Nanobody substitutions against an archaeal DUF2283 protein

The target is a DUF2283 domain-containing protein from Archaea.

Target sequence: MNFSFDKIANALYIRFSNEKISNSDEIVEGIIIDYGKNDNILGVEILNYTERKLNLNDLVQMNSEELIPRLAQCL

Starting nanobody (VHH): QVQLQESGGGLVQAGGSLRLSCAVSGIFSRIRTLYWYRQAPGKQRELVAIIIGDTIPNYADSAKGRFTISRDNTKNTVYLQMDNLKPEDTAVYYCNALINRDHYWGQGTQVTVSS

Backbone model:
């Protein structure tokens, strides 16, 4: 699992796989899921990252099934 | 044309259970994300549950531990199992599907929980 922060976009990118992205969906405002050819989840994009109350140390310990619900916290 | 049809609402006593269904028709592409919203009288509509891809559910704090979202891809149907219902769960429940970057809404189904 790789983390990448883009200062210009204020976006954190979390990658579970090196497979090429085929499609992306913004599931809730500012949270984008990246999908592969078989609709397998490849990663998550978090917009407006520095404005969120997220602790990176907590996130690095999660798998995708824990991480995605936490990131869609506007529920 | 895409159509969403909710069913399964009704009147139930507190502590009871209901199962909502939403059938999606008129589509040619795979639905990756499905939602349940609700709107109580005098309140803003709120997201209750989401299922991301085929397998990843997420819930509002008010629904956690009581509600379960699931889907049947062979029928293009999403479900909301609602257990231990409370009067504050009284609302119109709407399903929503994200298809080709557009959101499609059902007409809603009324859930009324009496004390």
């Amino acid at each position: 699992m790789n983390f990448s922060f883009d200062k210009i976009a204020n976006a954190l990118y979390i990658r579970f796989s090196n497979e090429k992205i085929s499609n992306s969906d913004e599931i809730v405002e500012g949270i984008i899921i990246d999908y592969g050819k078989n609709d397998n989840i490849l990663g998550v994009e978090i917009l407006n990252y520095t404005e969120r109350k997220l602790n990176l140390n907590d996130l690095v310990q999660m798998n995708s099934e824990e991480l995605i619900p936490r990131l869609a916290q506007c529920l | 044309q895409v159509q969403l049809q909710e069913s399964g609402g009704g009147l139930v006593q507190a502590g009871g259970s209901l199962r909502l269904s939403c059938a999606v028709s008129g589509i040619f592409s795979r639905i990756r994300t499905l939602y349940w919203y609700r709107q109580a009288p005098g309140k803003q509509r709120e997201l209750v549950a989401i299922i991301i891809g085929d397998t990843i559910p997420n819930y509002a704090d008010s629904a956690k531990g009581r509600f379960t979202i699931s889907r049947d891809n062979t029928k293009n149907t999403v479900y909301l199992q609602m257990d231990n219902l409370k009067p504050e769960d009284t609302a119109v429940y709407y399903c929503n599907a994200l298809i080709n970057r557009d959101h499609y809404w059902g007409q809603g189904t009324q859930v009324t929980v009496s004390s």

The target site includes a strand carrying acidic D25 and E26 and hydrophobic I27, along with Y35, the loop residue D39, and a helix bearing I68 and P69. Numbering is sequential along each chain, and both chains have a Y35. All structures and binding changes are computed, not measured. Each design is compared with the template, the best design so far, which is initially the starting nanobody. All substitutions are in the binder.

1. Problem: What follows from R to M at position 32 and L to I at position 98? Solution: Predicted affinity decreases. In the template, CDR1 R32 forms salt bridges with target D25 and D39, while CDR3 L98 rests against D25. The design has no reliable pose. Losing the positive charge is a plausible cause, but neither substitution is isolated.

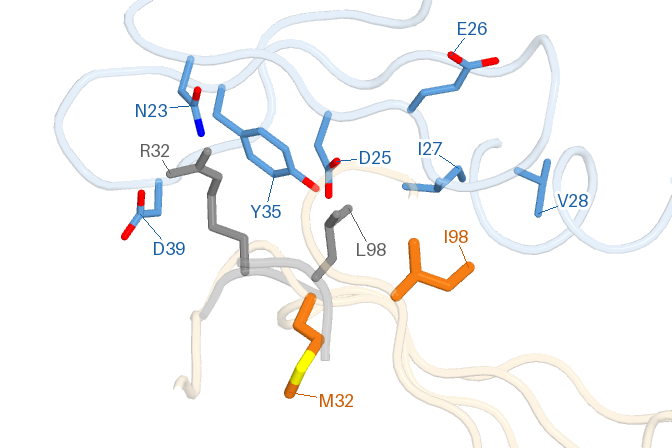
R to M at position 32 and L to I at position 98, with old side chains gray, new ones orange, and target residues including D25 and D39 blue. Throughout, dashed lines are the polar contacts of just the one model drawn; some don't hold up in repeat predictions, and the text doesn't count them.

2. Problem: How do Y to W at position 35 and I to S at position 50 fare? Solution: The calculation disfavors them. Template Y35 (CDR1) and I50 (CDR2) both contact target I27, and the tyrosine hydrogen-bonds to its backbone. The new placement is uncertain, but removing that hydroxyl and a hydrophobic neighbor may be costly.

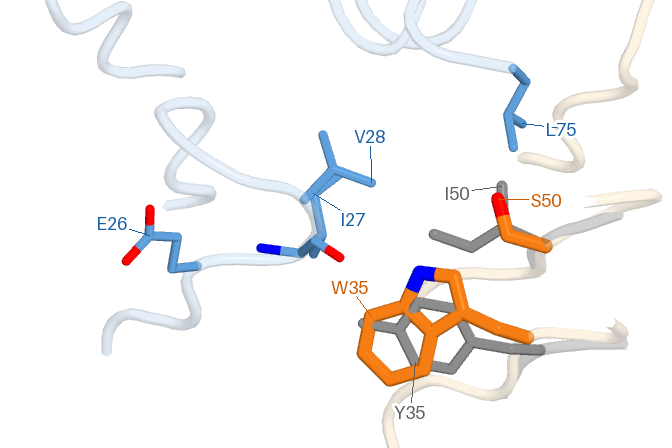
Y to W at position 35 and I to S at position 50, laid onto the template pose, with target I27 and L75.

3. Problem: What about R to H at position 30 with N to K at position 58? Solution: Predicted affinity is essentially unchanged, and the template stays. In a different pose, CDR1 position 30 loses its salt bridge to target D39, while CDR2 position 58 trades target P69 for a salt bridge to E26. Gains and losses may cancel.

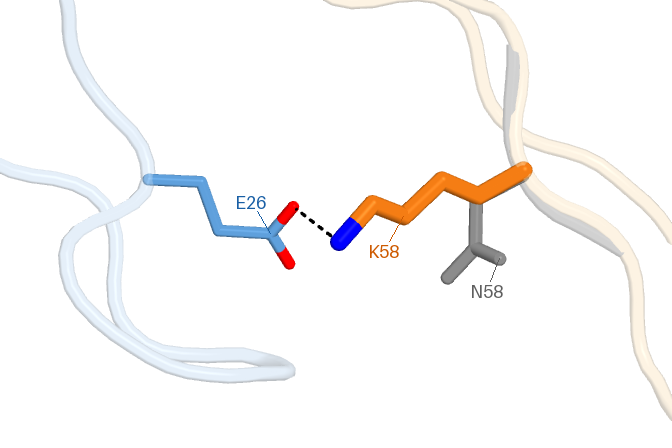
N to K at position 58 beside target E26, with the old binder laid onto the new pose.

4. Problem: What does T to V at position 33 do? Solution: It gives a poorer predicted binder. Template T33, in CDR1, lies against target I27. Valine is similar in shape but lacks the hydroxyl, suggesting that this group matters, though there is no dependable pose to show how.

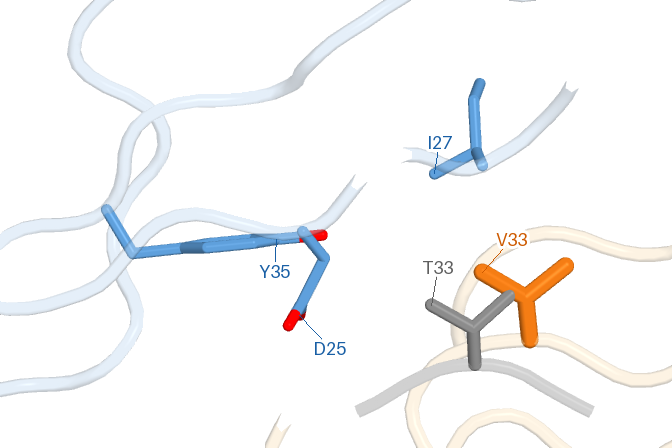
T to V at position 33, with target D25, I27 and Y35.

5. Problem: How does the complex respond to R to Q at position 32 and I to T at position 52? Solution: The pair is predicted to destabilize it greatly. Glutamine lacks the charge that pairs with target D25 and D39, and threonine offers target I27 less hydrophobic surface from CDR2. Either could matter, and the pose is unresolved.

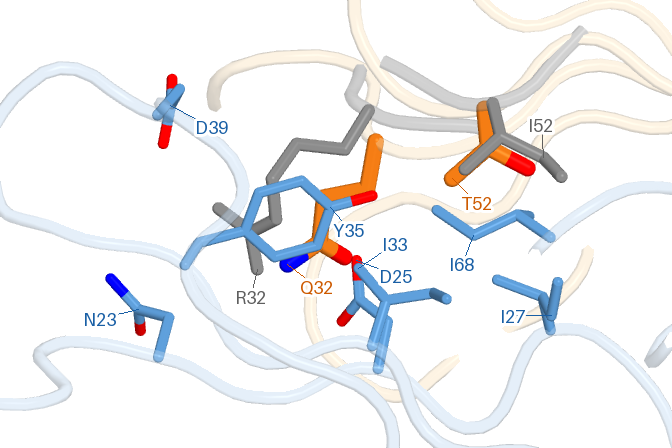
R to Q at position 32 and I to T at position 52, laid onto the template pose, with target D25, I27 and D39.

6. Problem: What is the effect of D to N at position 54? Solution: Predicted affinity increases, and this design becomes the template. Neither residue at this CDR2 position touches the target consistently, so contacts do not explain the gain. Removing a negative charge may ease repulsion from the acidic site.

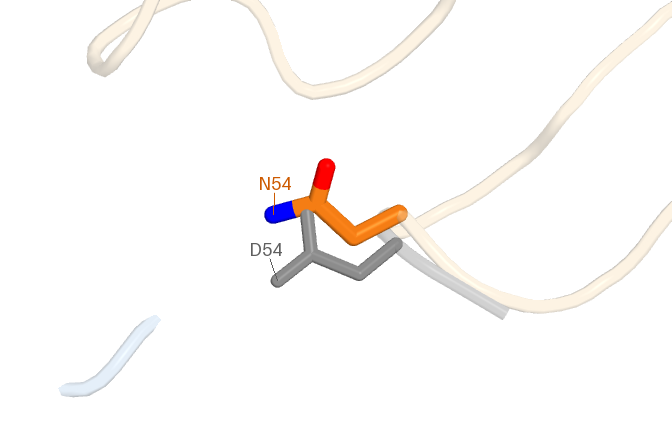
D to N at position 54, with no target residue near enough to draw.

7. Problem: What happens with I to K at position 52 and L to N at position 98? Solution: Predicted affinity decreases sharply. Template I52 meets target I27 and I68, and template L98 meets target D25. The design cannot be placed reliably. Lysine probably suits those isoleucines poorly, though the asparagine may contribute.

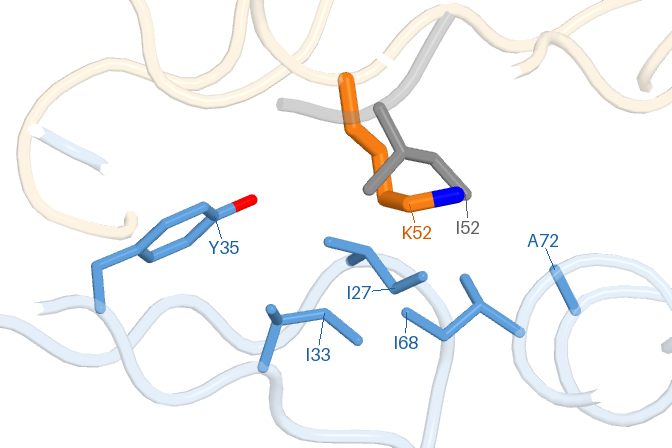
I to K at position 52, laid onto the template pose, with target I27 and I68.

8. Problem: How do I to F at position 52 and I to T at position 56 compare? Solution: They are disfavored by the calculation. Binder F52 keeps target I27 and I68 and adds I33, Y35 and I41, but CDR2 position 56 nearly loses target P69. Binder T33 also leaves target I27, so the ring's extra contacts may come at a price elsewhere.

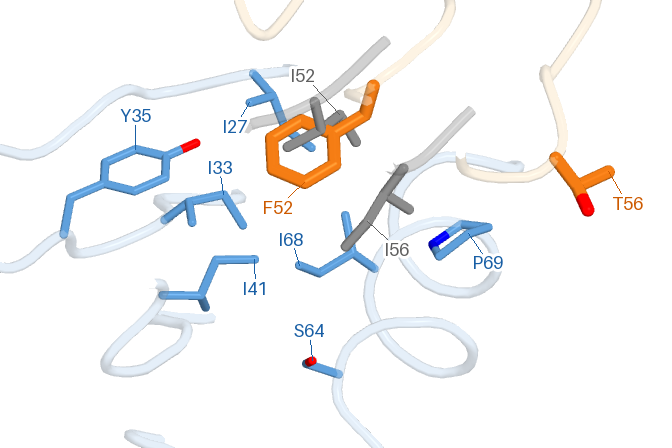
I to F at position 52 and I to T at position 56, with target I27, I41, I68 and P69.

9. Problem: What results from T to S at position 33 and Y to W at position 59? Solution: The design is a poorer predicted binder. The pose shifts, binder S33 only grazes target I27, and binder I50 loses it. CDR2 position 59 remains peripheral. Threonine's methyl group may help seat the binder, but the tryptophan could also cause the shift.

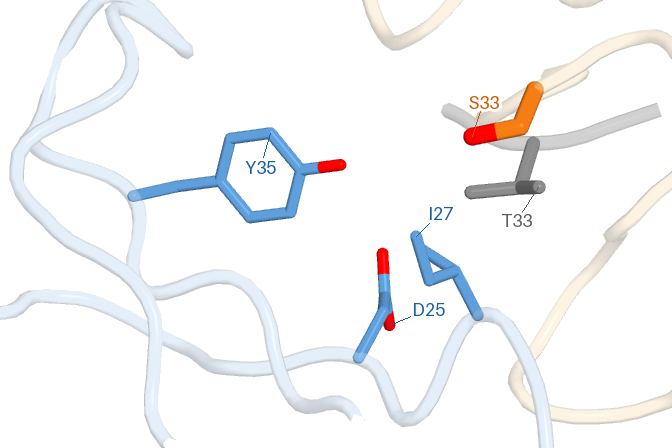
T to S at position 33, with target D25, I27 and Y35.

10. Problem: What does I to V at position 50 change? Solution: It is predicted to destabilize the complex. The shorter side chain no longer reaches target I27 and only brushes L75. Binder Y35 also loses its packing against target I27, suggesting that isoleucine's extra carbon supports this cluster.

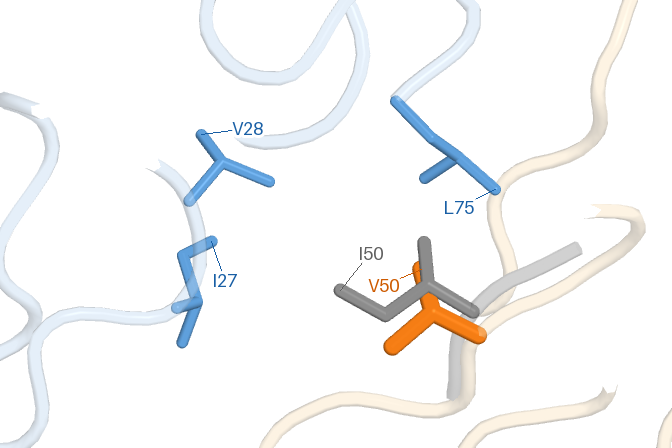
I to V at position 50, with target I27, V28 and L75.

11. Problem: How do T to L at position 33 and G to L at position 53 fare? Solution: The calculation strongly disfavors them. Template T33 sits against target I27, while CDR2 G53 scarcely reaches target Y35. No trustworthy pose emerges. Crowding by either leucine is possible.

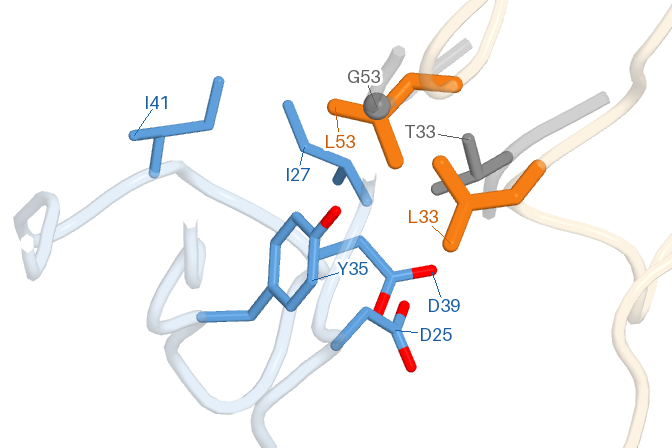
T to L at position 33 and G to L at position 53, with target I27, Y35 and I41.

12. Problem: What about G to L at position 53 with I to N at position 99? Solution: This is a better predicted binder, and both substitutions enter the template. Binder L53 now nestles against target Y35 and I41, while binder I52 moves from target I27 and I68 to I33. CDR3 position 99 makes no lasting contact before or after. The leucine's hydrophobic packing plausibly helps, which casts suspicion on position 33 in design 11, though neither effect is isolated.

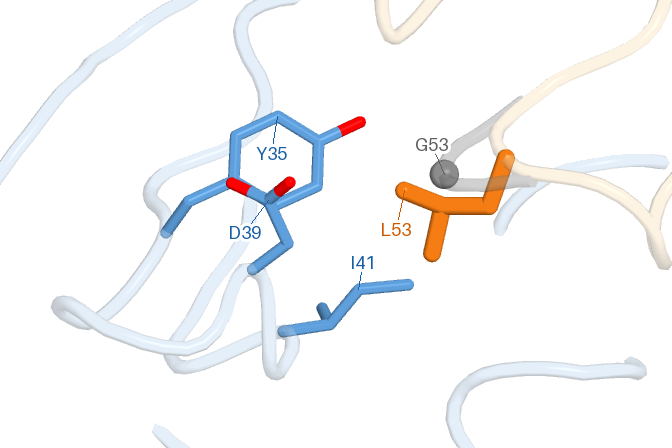
G to L at position 53, with target Y35, D39 and I41.

13. Problem: What follows from Y to F at position 35 and Y to H at position 59? Solution: Predicted affinity decreases greatly. Binder F35 still contacts target I27 but cannot hydrogen-bond to its backbone. Binder H59 gains a backbone hydrogen bond to target Q73, while binder N58 loses its bond to target P69. The missing hydroxyl at position 35 is a likely but unproven cause.

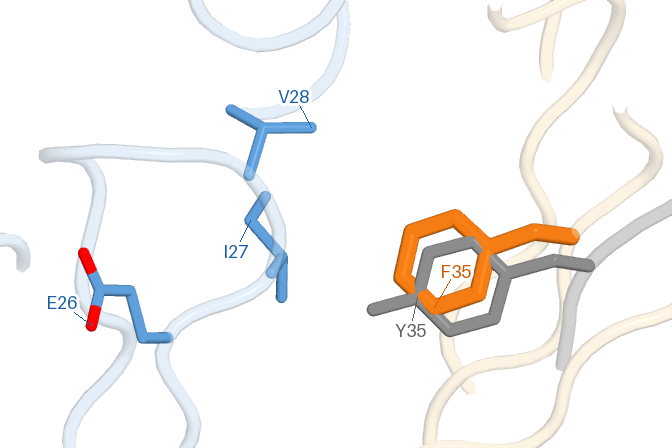
Y to F at position 35, with target E26, I27 and V28.

14. Problem: What does L to R at position 98 do? Solution: It is predicted to destabilize the complex severely. Leucine's packing against target D25 gives way to a hydrogen bond with the backbone of target E26. The arginine forms no salt bridge, so fit seems to matter more than charge here.

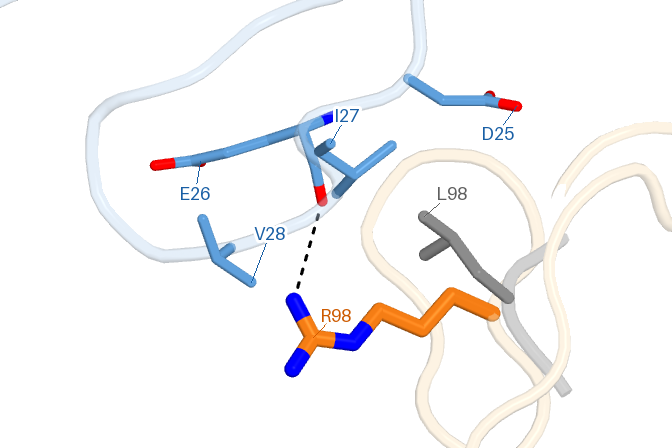
L to R at position 98, with target D25, E26 and I27.

15. Problem: What is the effect of I to Y at position 56? Solution: Predicted affinity stays about level, and the template is kept. Tyrosine retains target I68 and exchanges P69 for I41 and E65. This helix-facing position apparently has room for a ring.

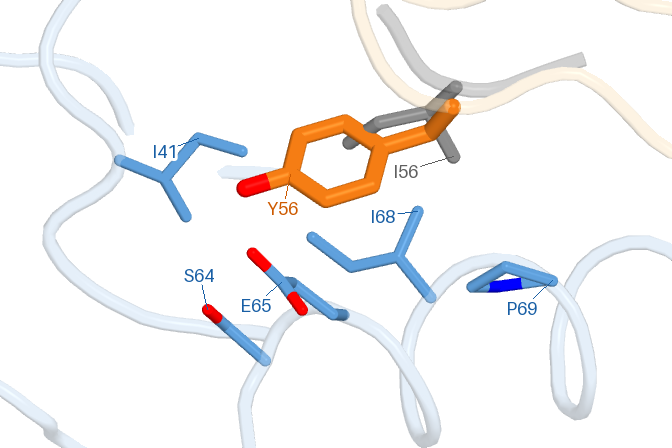
I to Y at position 56, with target I41, E65, I68 and P69.

16. Problem: How do T to I at position 33 and Y to F at position 35 compare? Solution: The calculation disfavors the pair. The pose shifts, both positions lose their hold on target I27, and binder L53 leaves target Y35 and I41. Two hydroxyls are gone and bulk is added, any of which may disturb the fit.

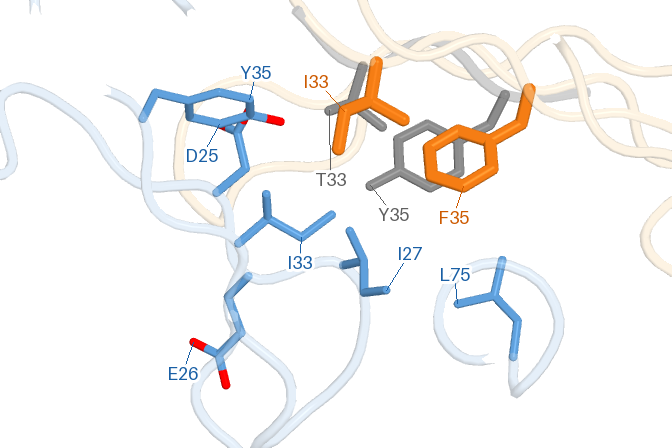
T to I at position 33 and Y to F at position 35, with target D25, I27 and Y35.

17. Problem: What happens with P to I at position 57 and N to G at position 100? Solution: Predicted affinity increases, and both substitutions join the template. Neither original residue contacts the target steadily. CDR2 I57 just brushes target P69, whereas the backbone of CDR3 G100 hydrogen-bonds to target D25 and the backbone of E26. Binder R101 gains a salt bridge to target E26, and binder I52 and L98 gain packing against target I27 as binder Y35 loses it. Glycine's flexibility may let CDR3 approach the strand, though its share is not isolated.

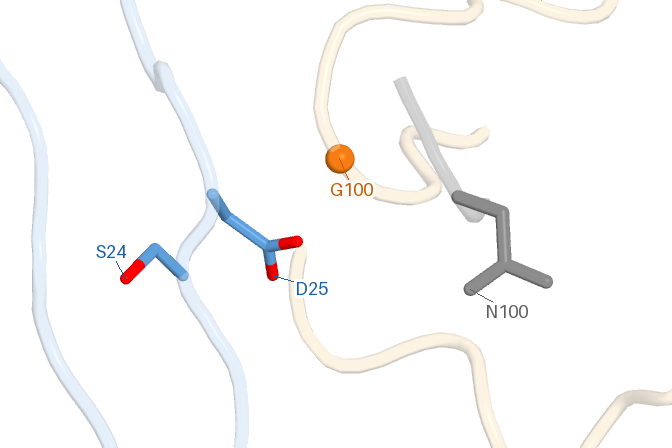
N to G at position 100, with target S24 and D25.

Design 17 is the best overall and a far better predicted binder than the start, with moderate confidence in its modelled interface. It carries G to L at position 53, D to N at position 54, P to I at position 57, I to N at position 99 and N to G at position 100.

Final sequence: QVQLQESGGGLVQAGGSLRLSCAVSGIFSRIRTLYWYRQAPGKQRELVAIIILNTIINYADSAKGRFTISRDNTKNTVYLQMDNLKPEDTAVYYCNALNGRDHYWGQGTQVTVSS

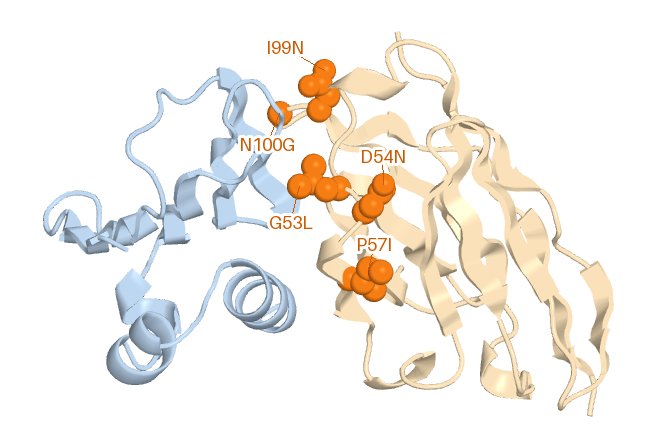
The final complex, with the target pale blue, the binder pale orange, and side chains that differ from the start as orange spheres.

The predictions favor a binder that surrounds target I27 with T33, hydrophobic I52 and L98, and a Y35 whose hydroxyl reaches the target backbone. Isoleucine is preferred to valine at position 50. The target's acidic residues are met by binder R32 at D25 and D39, by R101 at E26, and by the G100 backbone along the strand. In CDR2, the favored design has leucine at position 53 against target Y35 and I41, neutral asparagine at 54, and isoleucine at 56 against the helix, where tyrosine does about as well.

The predictions argue against replacing binder T33 or Y35, neutralizing R32, putting polar side chains at 52, or placing arginine at 98 merely because acids are nearby. Several of these preferences rest on paired substitutions and are correspondingly tentative.